An exposed aspartate sits near the start of a short helix in the target, the flavin reductase (DIM6/NTAB) family NADH-FMN oxidoreductase RutF from Streptomycetaceae. With its acidic neighbours it forms one side of the site, and a threonine-rich helix forms the other.

Target sequence: MSTQLRAALGTFATGICVVTTFAERDGRRAHDALTVRSFASVSLDPPLVSLALPRDGEFLDRLLAAGVWAVSILDVAGDDLAEAFTADRGTRATVLATCATTPGPRTGALVLDAPGWLECALHDRHDLGDHTVVIGQVLATGGRPRRPPLVSLDGALRALTES

The starting design is a helical minibinder of 79 residues: GAYEQFLYNLNLILRVALRRMEPGEEDRDFEIVADILHAVGQSTAAPAQAIIETFDPEVRAKGQRLLPALRRRLRELAQ

Here is the predicted structure of the unmutated complex.
């Protein structure tokens, strides 16, 4: 069943985003980033978005403890970031330290150099099987498209073609 | 194994860093790479050099140009 489900879901093309948050310990922020394709708009008024995040990773725990996060929606120039932020935590932290980022003005979560981004505060959460759906109230948005979006299809990263 | 995973992760780090390298930031990025190599017991740039040689020509040229800085940092970290 799970192999068949993944195959079916893979036919549904999605955008790719990087979700960023941080943990605070002893007055220091440790930033983390995770590649996510489960981003969706939920409501325009109030402005709500959703993410489904794996329950078995420390990223979800950090995000819930911080209560805030940012979403950076990738274009084709970010294909390496999309891959890097699926790796283990140490690798994700190292790559994040080498990227151009800006702390979001509302949350402090890092915003990547991306054509679209949002900052979110935790609105609600629902534990559903092996994932938790988090609902975020949008605090700020920015960016504009400059290149074709990065797309996930059949487990692979693709650029849109217009022909 | 563990060494294969290390090389895979080093590949990701190098690819992102070299593609995004800004003028004037080259030494900082290679110091980060040297610190990682040193932390896992590597005393030479050989793993990084081998990975850089597999990259597309533009990225490979950047990495090859900066290998002396990586070697210099690794020597500084050695006692």
């Amino acid at each position: 069943m799970s192999t068949q489900l993944r195959a079916a879901l893979g036919t549904f093309a999605t955008g790719i985003c990087v979700v960023t948050t941080f943990a605070e310990r002893d007055g220091r922020r440790a930033h983390d980033a995770l590649t996510v394709r489960s981003f969706a708009s939920v409501s325009l008024d109030p402005p709500l978005v959703s993410l489904a995040l794996p329950r078995d990773g420390e990223f979800l725990d950090r995000l819930l403890a911080a209560g805030v996060w940012a979403v950076s929606i990738l274009d084709v120039a970010g294909d390496d970031l999309a891959e890097a932020f699926t790796a283990d935590r140490g690798t994700r932290a190292t790559v994040l330290a080498t990227c151009a980022t800006t702390p979001g003005p509302r949350t402090g979560a890092l915003v990547l150099d991306a054509p679209g981004w949002l900052e979110c505060a935790l609105h609600d959460r629902h534990d559903l099987g092996d994932h938790t759906v988090v609902i975020g109230q949008v605090l700020a948005t920015g960016g504009r498209p400059r290149r074709p979006p990065l797309v996930s299809l059949d487990g692979a990263l693709r650029a849109l073609t217009e022909s | 194994g563990a060494y294969e995973q290390f090389l895979y992760n080093l590949n990701l780090i190098l690819r992102v860093a070299l593609r995004r390298m800004e003028p004037g930031e080259e030494d900082r990025d290679f110091e980060i790479v040297a610190d990682i190599l040193h932390a896992v017991g590597q005393s030479t740039a050989a793993p990084a050099q081998a990975i850089i040689e597999t990259f597309d020509p533009e990225v490979r040229a950047k990495g090859q140009r900066l290998l002396p800085a990586l070697r210099r940092r690794l020597r500084e970290l050695a006692q």

All structures and binding changes described here are computed from modelled interfaces, not measured. Each mutant is compared with the template, the best design so far, and its edits are carried forward only if it ranks higher.

## Mutant 1: R20->M

Binder R20, in helix 1, forms a salt bridge with target D80, hydrogen-bonds to the backbone of target A77 and rests against target L81. Set against the template, R20->M has far inferior predicted binding. No reliable bound arrangement emerges, plausibly because methionine can replace neither polar interaction.

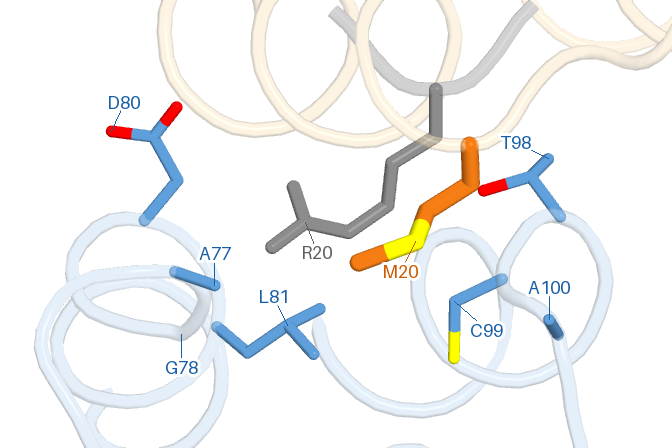
R20->M, with the old side chain in gray, the new in orange, and target residues including A77, D80 and L81 in blue. These views use one predicted model apiece and draw its polar contacts as dashes; the text follows the consensus of the predictions, so the two can differ.

## Mutant 2: Y8->H

Binder Y8, early in helix 1, hydrogen-bonds to target E83. Should Y8->H be made, recognition of the target is expected to deteriorate. Histidine only grazes E83 and is probably too short to keep a bond that helps in this template.

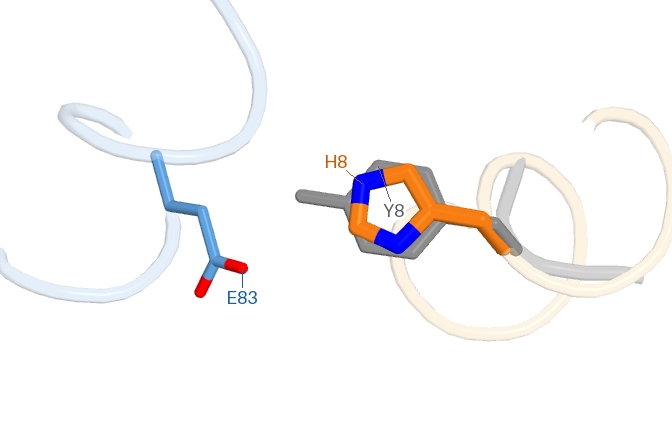
Y8->H beside target E83.

## Mutant 3: L12->A and R19->V

In helix 1, binder L12 lies against target E83 and A84, while binder R19 pairs with target D79 and D80. According to the model, L12->A with R19->V likely diminishes binding greatly. The mutant cannot be placed with confidence. It gives up both nonpolar bulk and a positive charge, and either loss could be responsible.

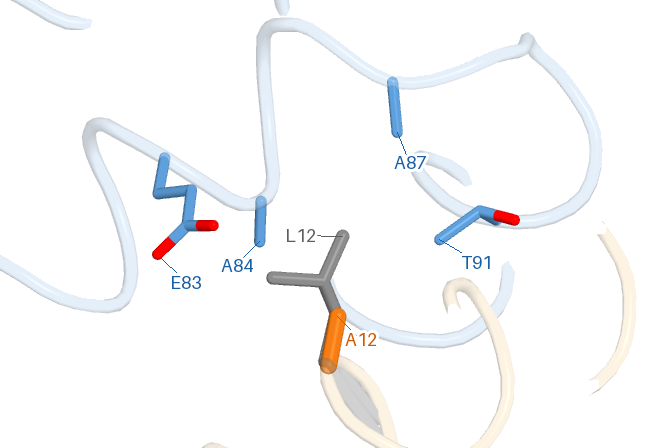
L12->A laid onto the template's pose, near target E83, A84, A87 and T91.

## Mutant 4: N9->T and R15->Y

Also in helix 1, binder N9 hydrogen-bonds to target D88 and T91, and binder R15 forms a salt bridge with target E83. Predicted affinity following N9->T and R15->Y turns out much lower. The pose is uncertain. Threonine's shorter reach and tyrosine's lack of charge are both possible causes.

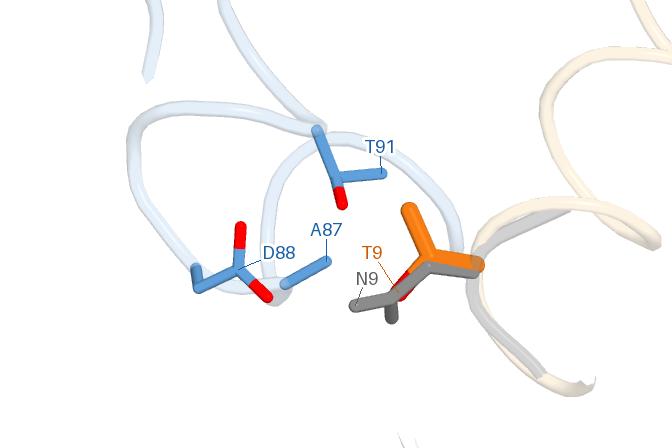
N9->T laid onto the template's pose, near target A87, D88 and T91.

## Mutant 5: I36->W

Binder I36, in helix 2, sits against target T94. The I36->W edit greatly boosts computed affinity. Tryptophan contacts the same residue, so no new partner explains the gain, though its broad ring may cover this part of the target helix more fully. This mutant becomes the template.

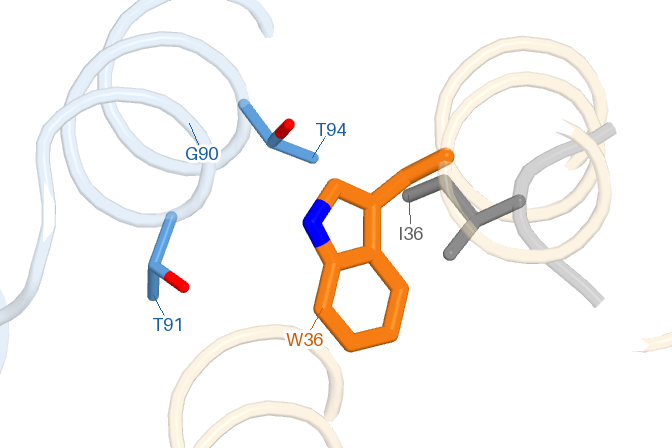
I36->W beside target G90, T91 and T94.

## Mutant 6: F30->A and I32->A

In helix 2, binder F30 has no lasting contact with the target, while binder I32 leans on target A97 and T98. In a word, the prediction for F30->A with I32->A is better. Binder A30 stays clear of the target, and A32 only brushes it. Binder R28 now lies against target T98 and hydrogen-bonds to its backbone, while binder V16 loses contact with target L81. Smaller side chains may let helix 2 settle differently, but neither edit can be credited alone. Both join W36 in the template.

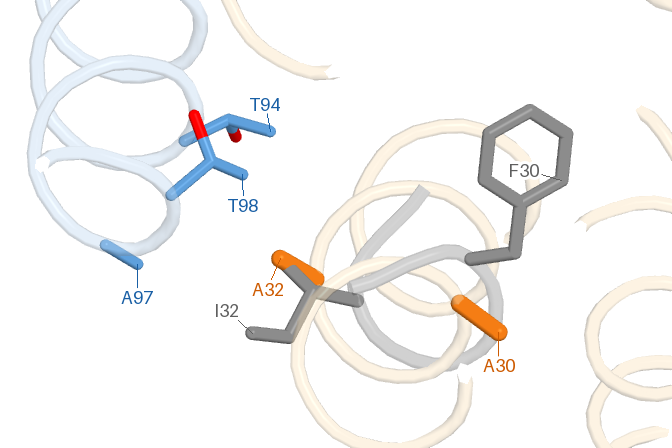
I32->A and F30->A, with target T94, A97 and T98.

## Mutant 7: V16->L

Binder V16, in helix 1, nestles against target D80 and V95. Compared with the template, V16->L shows far inferior modelled binding. Leucine additionally reaches target L81, but binder R15 loses its salt bridge to target E83, and binder R20 its bonds to target A77 and D80. The larger residue probably shifts the helix, costing more than the added contacts return.

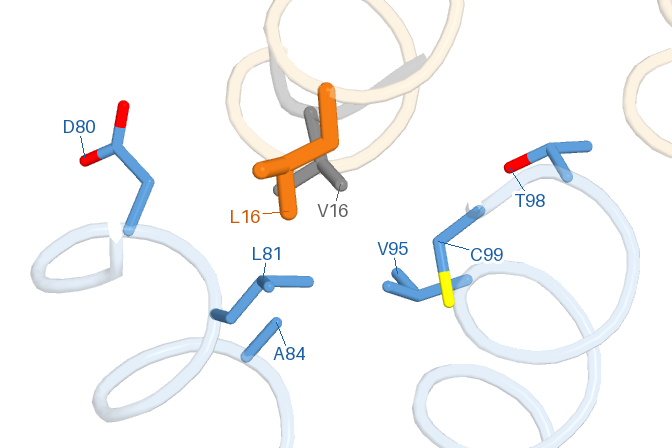
V16->L among target D80, L81, A84 and V95.

## Mutant 8: A17->Y and R20->H

Binder A17, in helix 1, touches target T98, and binder R20 engages target A77, D80 and L81. With A17->Y and R20->H, recognition is predicted to deteriorate. Tyrosine contacts target T94 and T98 and hydrogen-bonds to the T94 backbone, but histidine keeps none of the arginine's partners. Binder R28 and D29 also let go of T98. These losses seem to outweigh the new contacts.

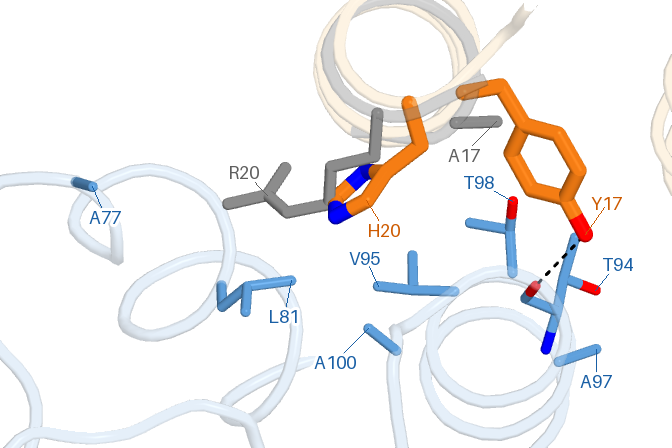
A17->Y and R20->H, with target A77, L81, T94 and T98.

## Mutant 9: A17->H and R20->W

The same binder positions change, A17 beside target T98 and R20 beside target A77, D80 and L81. The model suggests that A17->H with R20->W sharply diminishes binding. Histidine bonds to the backbone of target T94, while tryptophan merely skims T98 and binder R28 detaches from it. A bulky, neutral ring probably suits the acidic patch poorly, although its effect is not isolated.

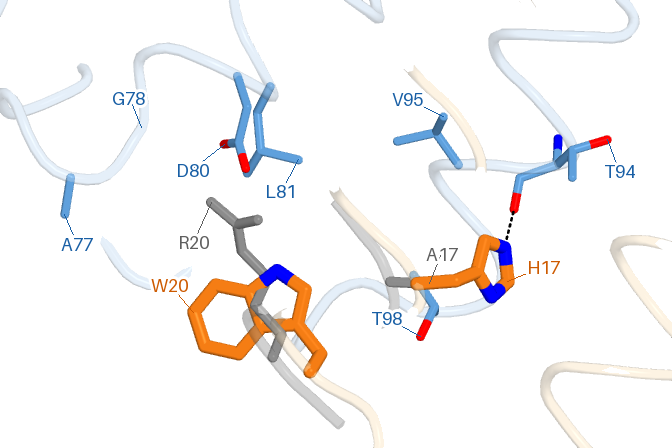
R20->W and A17->H, with target A77, D80, T94 and T98.

## Mutant 10: R20->H and E25->N

Binder R20 bridges target D80 and the A77 backbone, whereas binder E25, in helix 2, has no consistent target partner. Computed affinity after R20->H and E25->N comes out lower. Histidine hydrogen-bonds to D80, and binder N25 remains off the interface. A neutral hydrogen bond is likely an incomplete substitute for arginine's charge and reach.

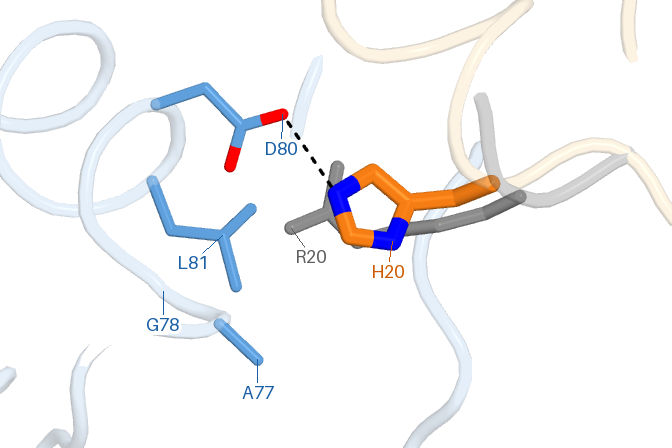
R20->H beside target A77, G78, D80 and L81.

## Mutant 11: V16->R

Binder V16 occupies the space beside target D80 and V95. The V16->R edit severely compromises predicted affinity. The model finds no dependable pose. Despite the nearby acid, arginine is probably too large here, consistent with the result for leucine.

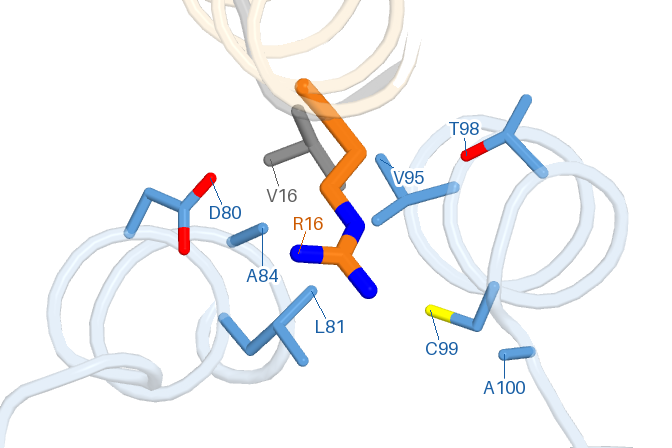
V16->R among target D80, L81, A84 and V95.

## Mutant 12: D29->P

Binder D29, in helix 2, rests on target T98. The modelled effect of D29->P is best summed up as neutral. Proline hardly meets T98 and binder R28 loses its packing there, while binder V16 regains target L81. These small changes may offset one another, and the template keeps D29.

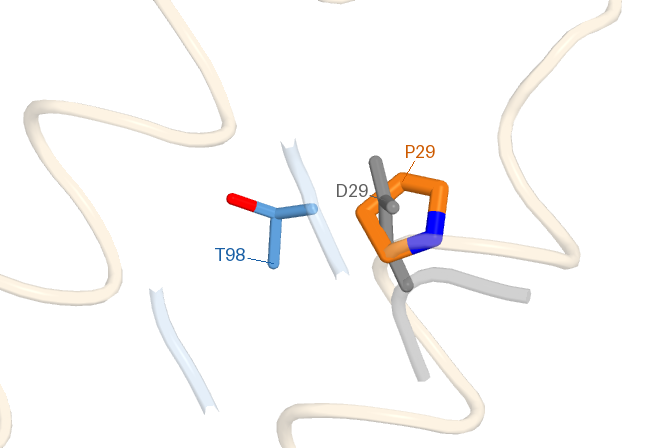
D29->P beside target T98.

## Mutant 13: R19->L

In the current template, binder R19 forms a salt bridge with target D80. Set against it, the R19->L mutant is inferior in predicted binding. Leucine makes only glancing contact with D80 and the other contacts hold, which points to the lost charge pair as the cause.

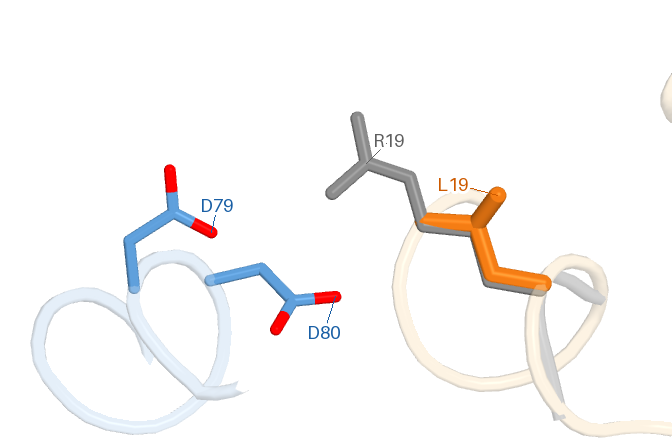
R19->L beside target D79 and D80.

## Mutant 14: Y8->R and W36->Y

Binder Y8 hydrogen-bonds to target E83, and binder W36 covers target T94. Should Y8->R and W36->Y be made, recognition is expected to continue essentially unaltered. Arginine finds no stable partner, while the new tyrosine spans target G90 and T94. Another aromatic ring thus seems workable at position 36, and the bond from position 8 is either dispensable in this template or compensated. Neither edit is kept.

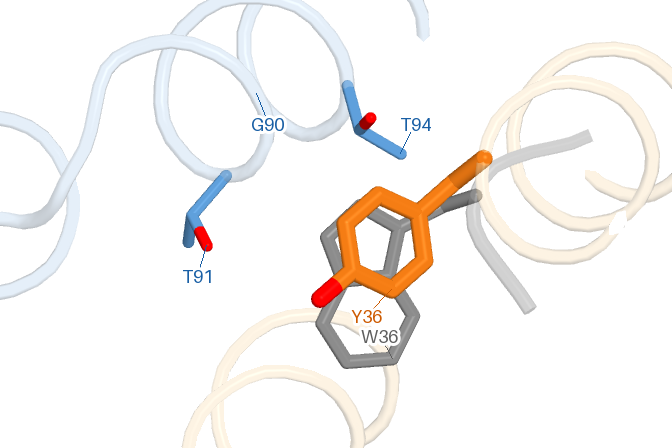
W36->Y beside target G90, T91 and T94.

## Mutant 15: R20->H

Here binder R20, the partner of target A77, D80 and L81, is the only residue changed. By the model's account, R20->H likely diminishes binding. Histidine only brushes target L81 and T98, and the salt bridge and backbone bond are gone. This edit could therefore suffice to explain the declines in mutants 8 and 10.

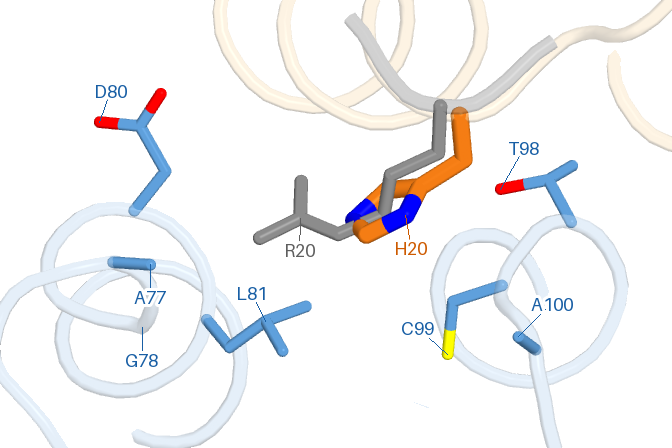
R20->H with target A77, D80, L81 and T98.

## Mutant 16: A17->G

The methyl group of binder A17 meets target T98. Predicted affinity following A17->G is about unchanged. Glycine scarcely reaches T98, and binder R28 loses its hold on that residue, suggesting that these contacts contribute little. The template retains alanine.

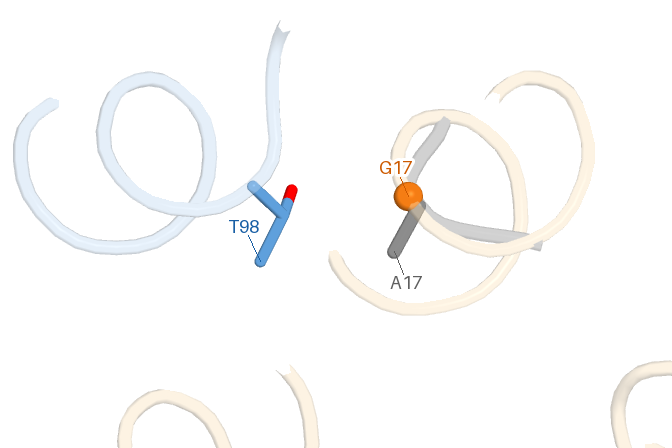
A17->G beside target T98.

## Mutant 17: A50->S

Binder A50 lies in helix 3, away from the interface. The A50->S edit leaves computed affinity roughly intact. Serine is likewise out of contact, so its hydroxyl presumably has nothing on the target to engage. The edit is not carried forward.

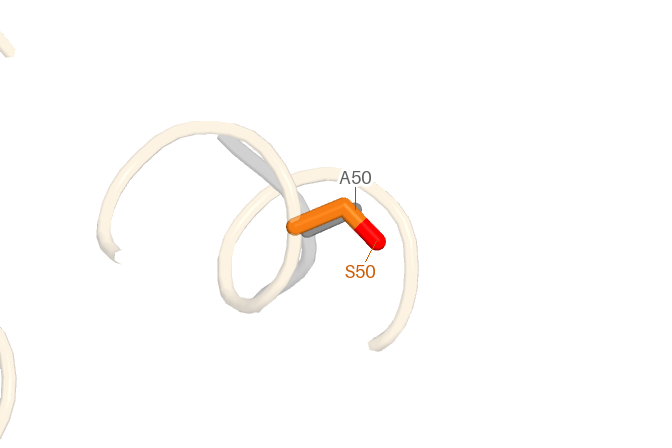
A50->S, with no target residue close enough to be drawn.

## Mutant 18: R15->G and A17->L

Binder R15 pairs with target E83, and binder A17 abuts target T98. In short, the prediction for R15->G with A17->L is far worse. Glycine forfeits the salt bridge, and leucine stays on T98 while binder R28 and D29 come away from it. Lost charge, a helix loosened by glycine and crowding by leucine could each contribute.

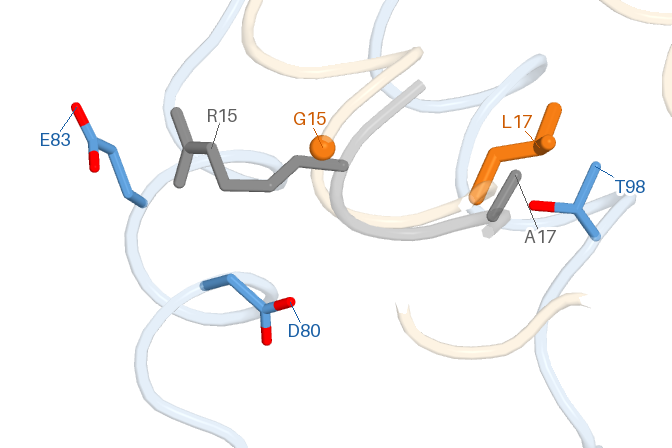
R15->G and A17->L, with target D80, E83 and T98.

## The best design and what the target favors

Mutant 6 ranks highest overall. It carries F30->A, I32->A and I36->W, has a confidently modelled interface, and is predicted to bind far better than the starting design.

Final sequence: GAYEQFLYNLNLILRVALRRMEPGEEDRDAEAVADWLHAVGQSTAAPAQAIIETFDPEVRAKGQRLLPALRRRLRELAQ

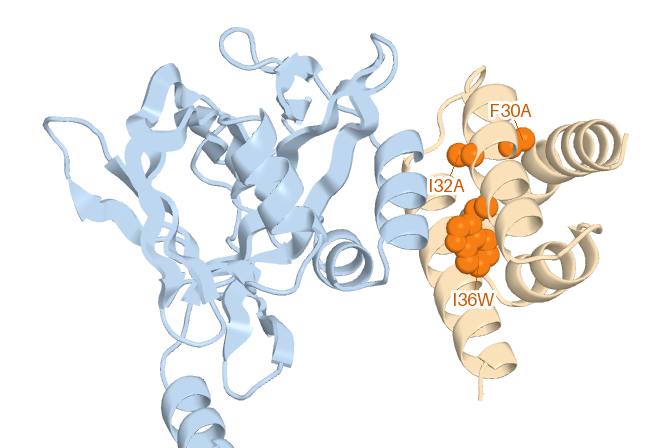
The whole final complex, with the target in pale blue, the binder in pale orange and the side chains that differ from the start as orange spheres.

The predictions favor a binder whose first helix meets the acidic patch with long, positive side chains: R15 for target E83, and R19 and R20 for target D80. Binder R20 also reaches the target A77 backbone, and every mutant replacing it ranks lower. Single edits support arginine at positions 19 and 20, whereas R15 is edited only in combination. Alongside these charges, binder L12, I13 and a compact V16 supply nonpolar packing, while binder Y8 and N9 hydrogen-bond to target E83 and D88, respectively.

On helix 2, the model favors an aromatic residue at binder position 36 against target T94, with alanines at 30 and 32 taken as a pair. Contacts with target T98 appear more forgiving. The changes to avoid are enlarging binder position 16, replacing the helix 1 interface arginines with neutral residues, and adding packing at the expense of the salt bridges.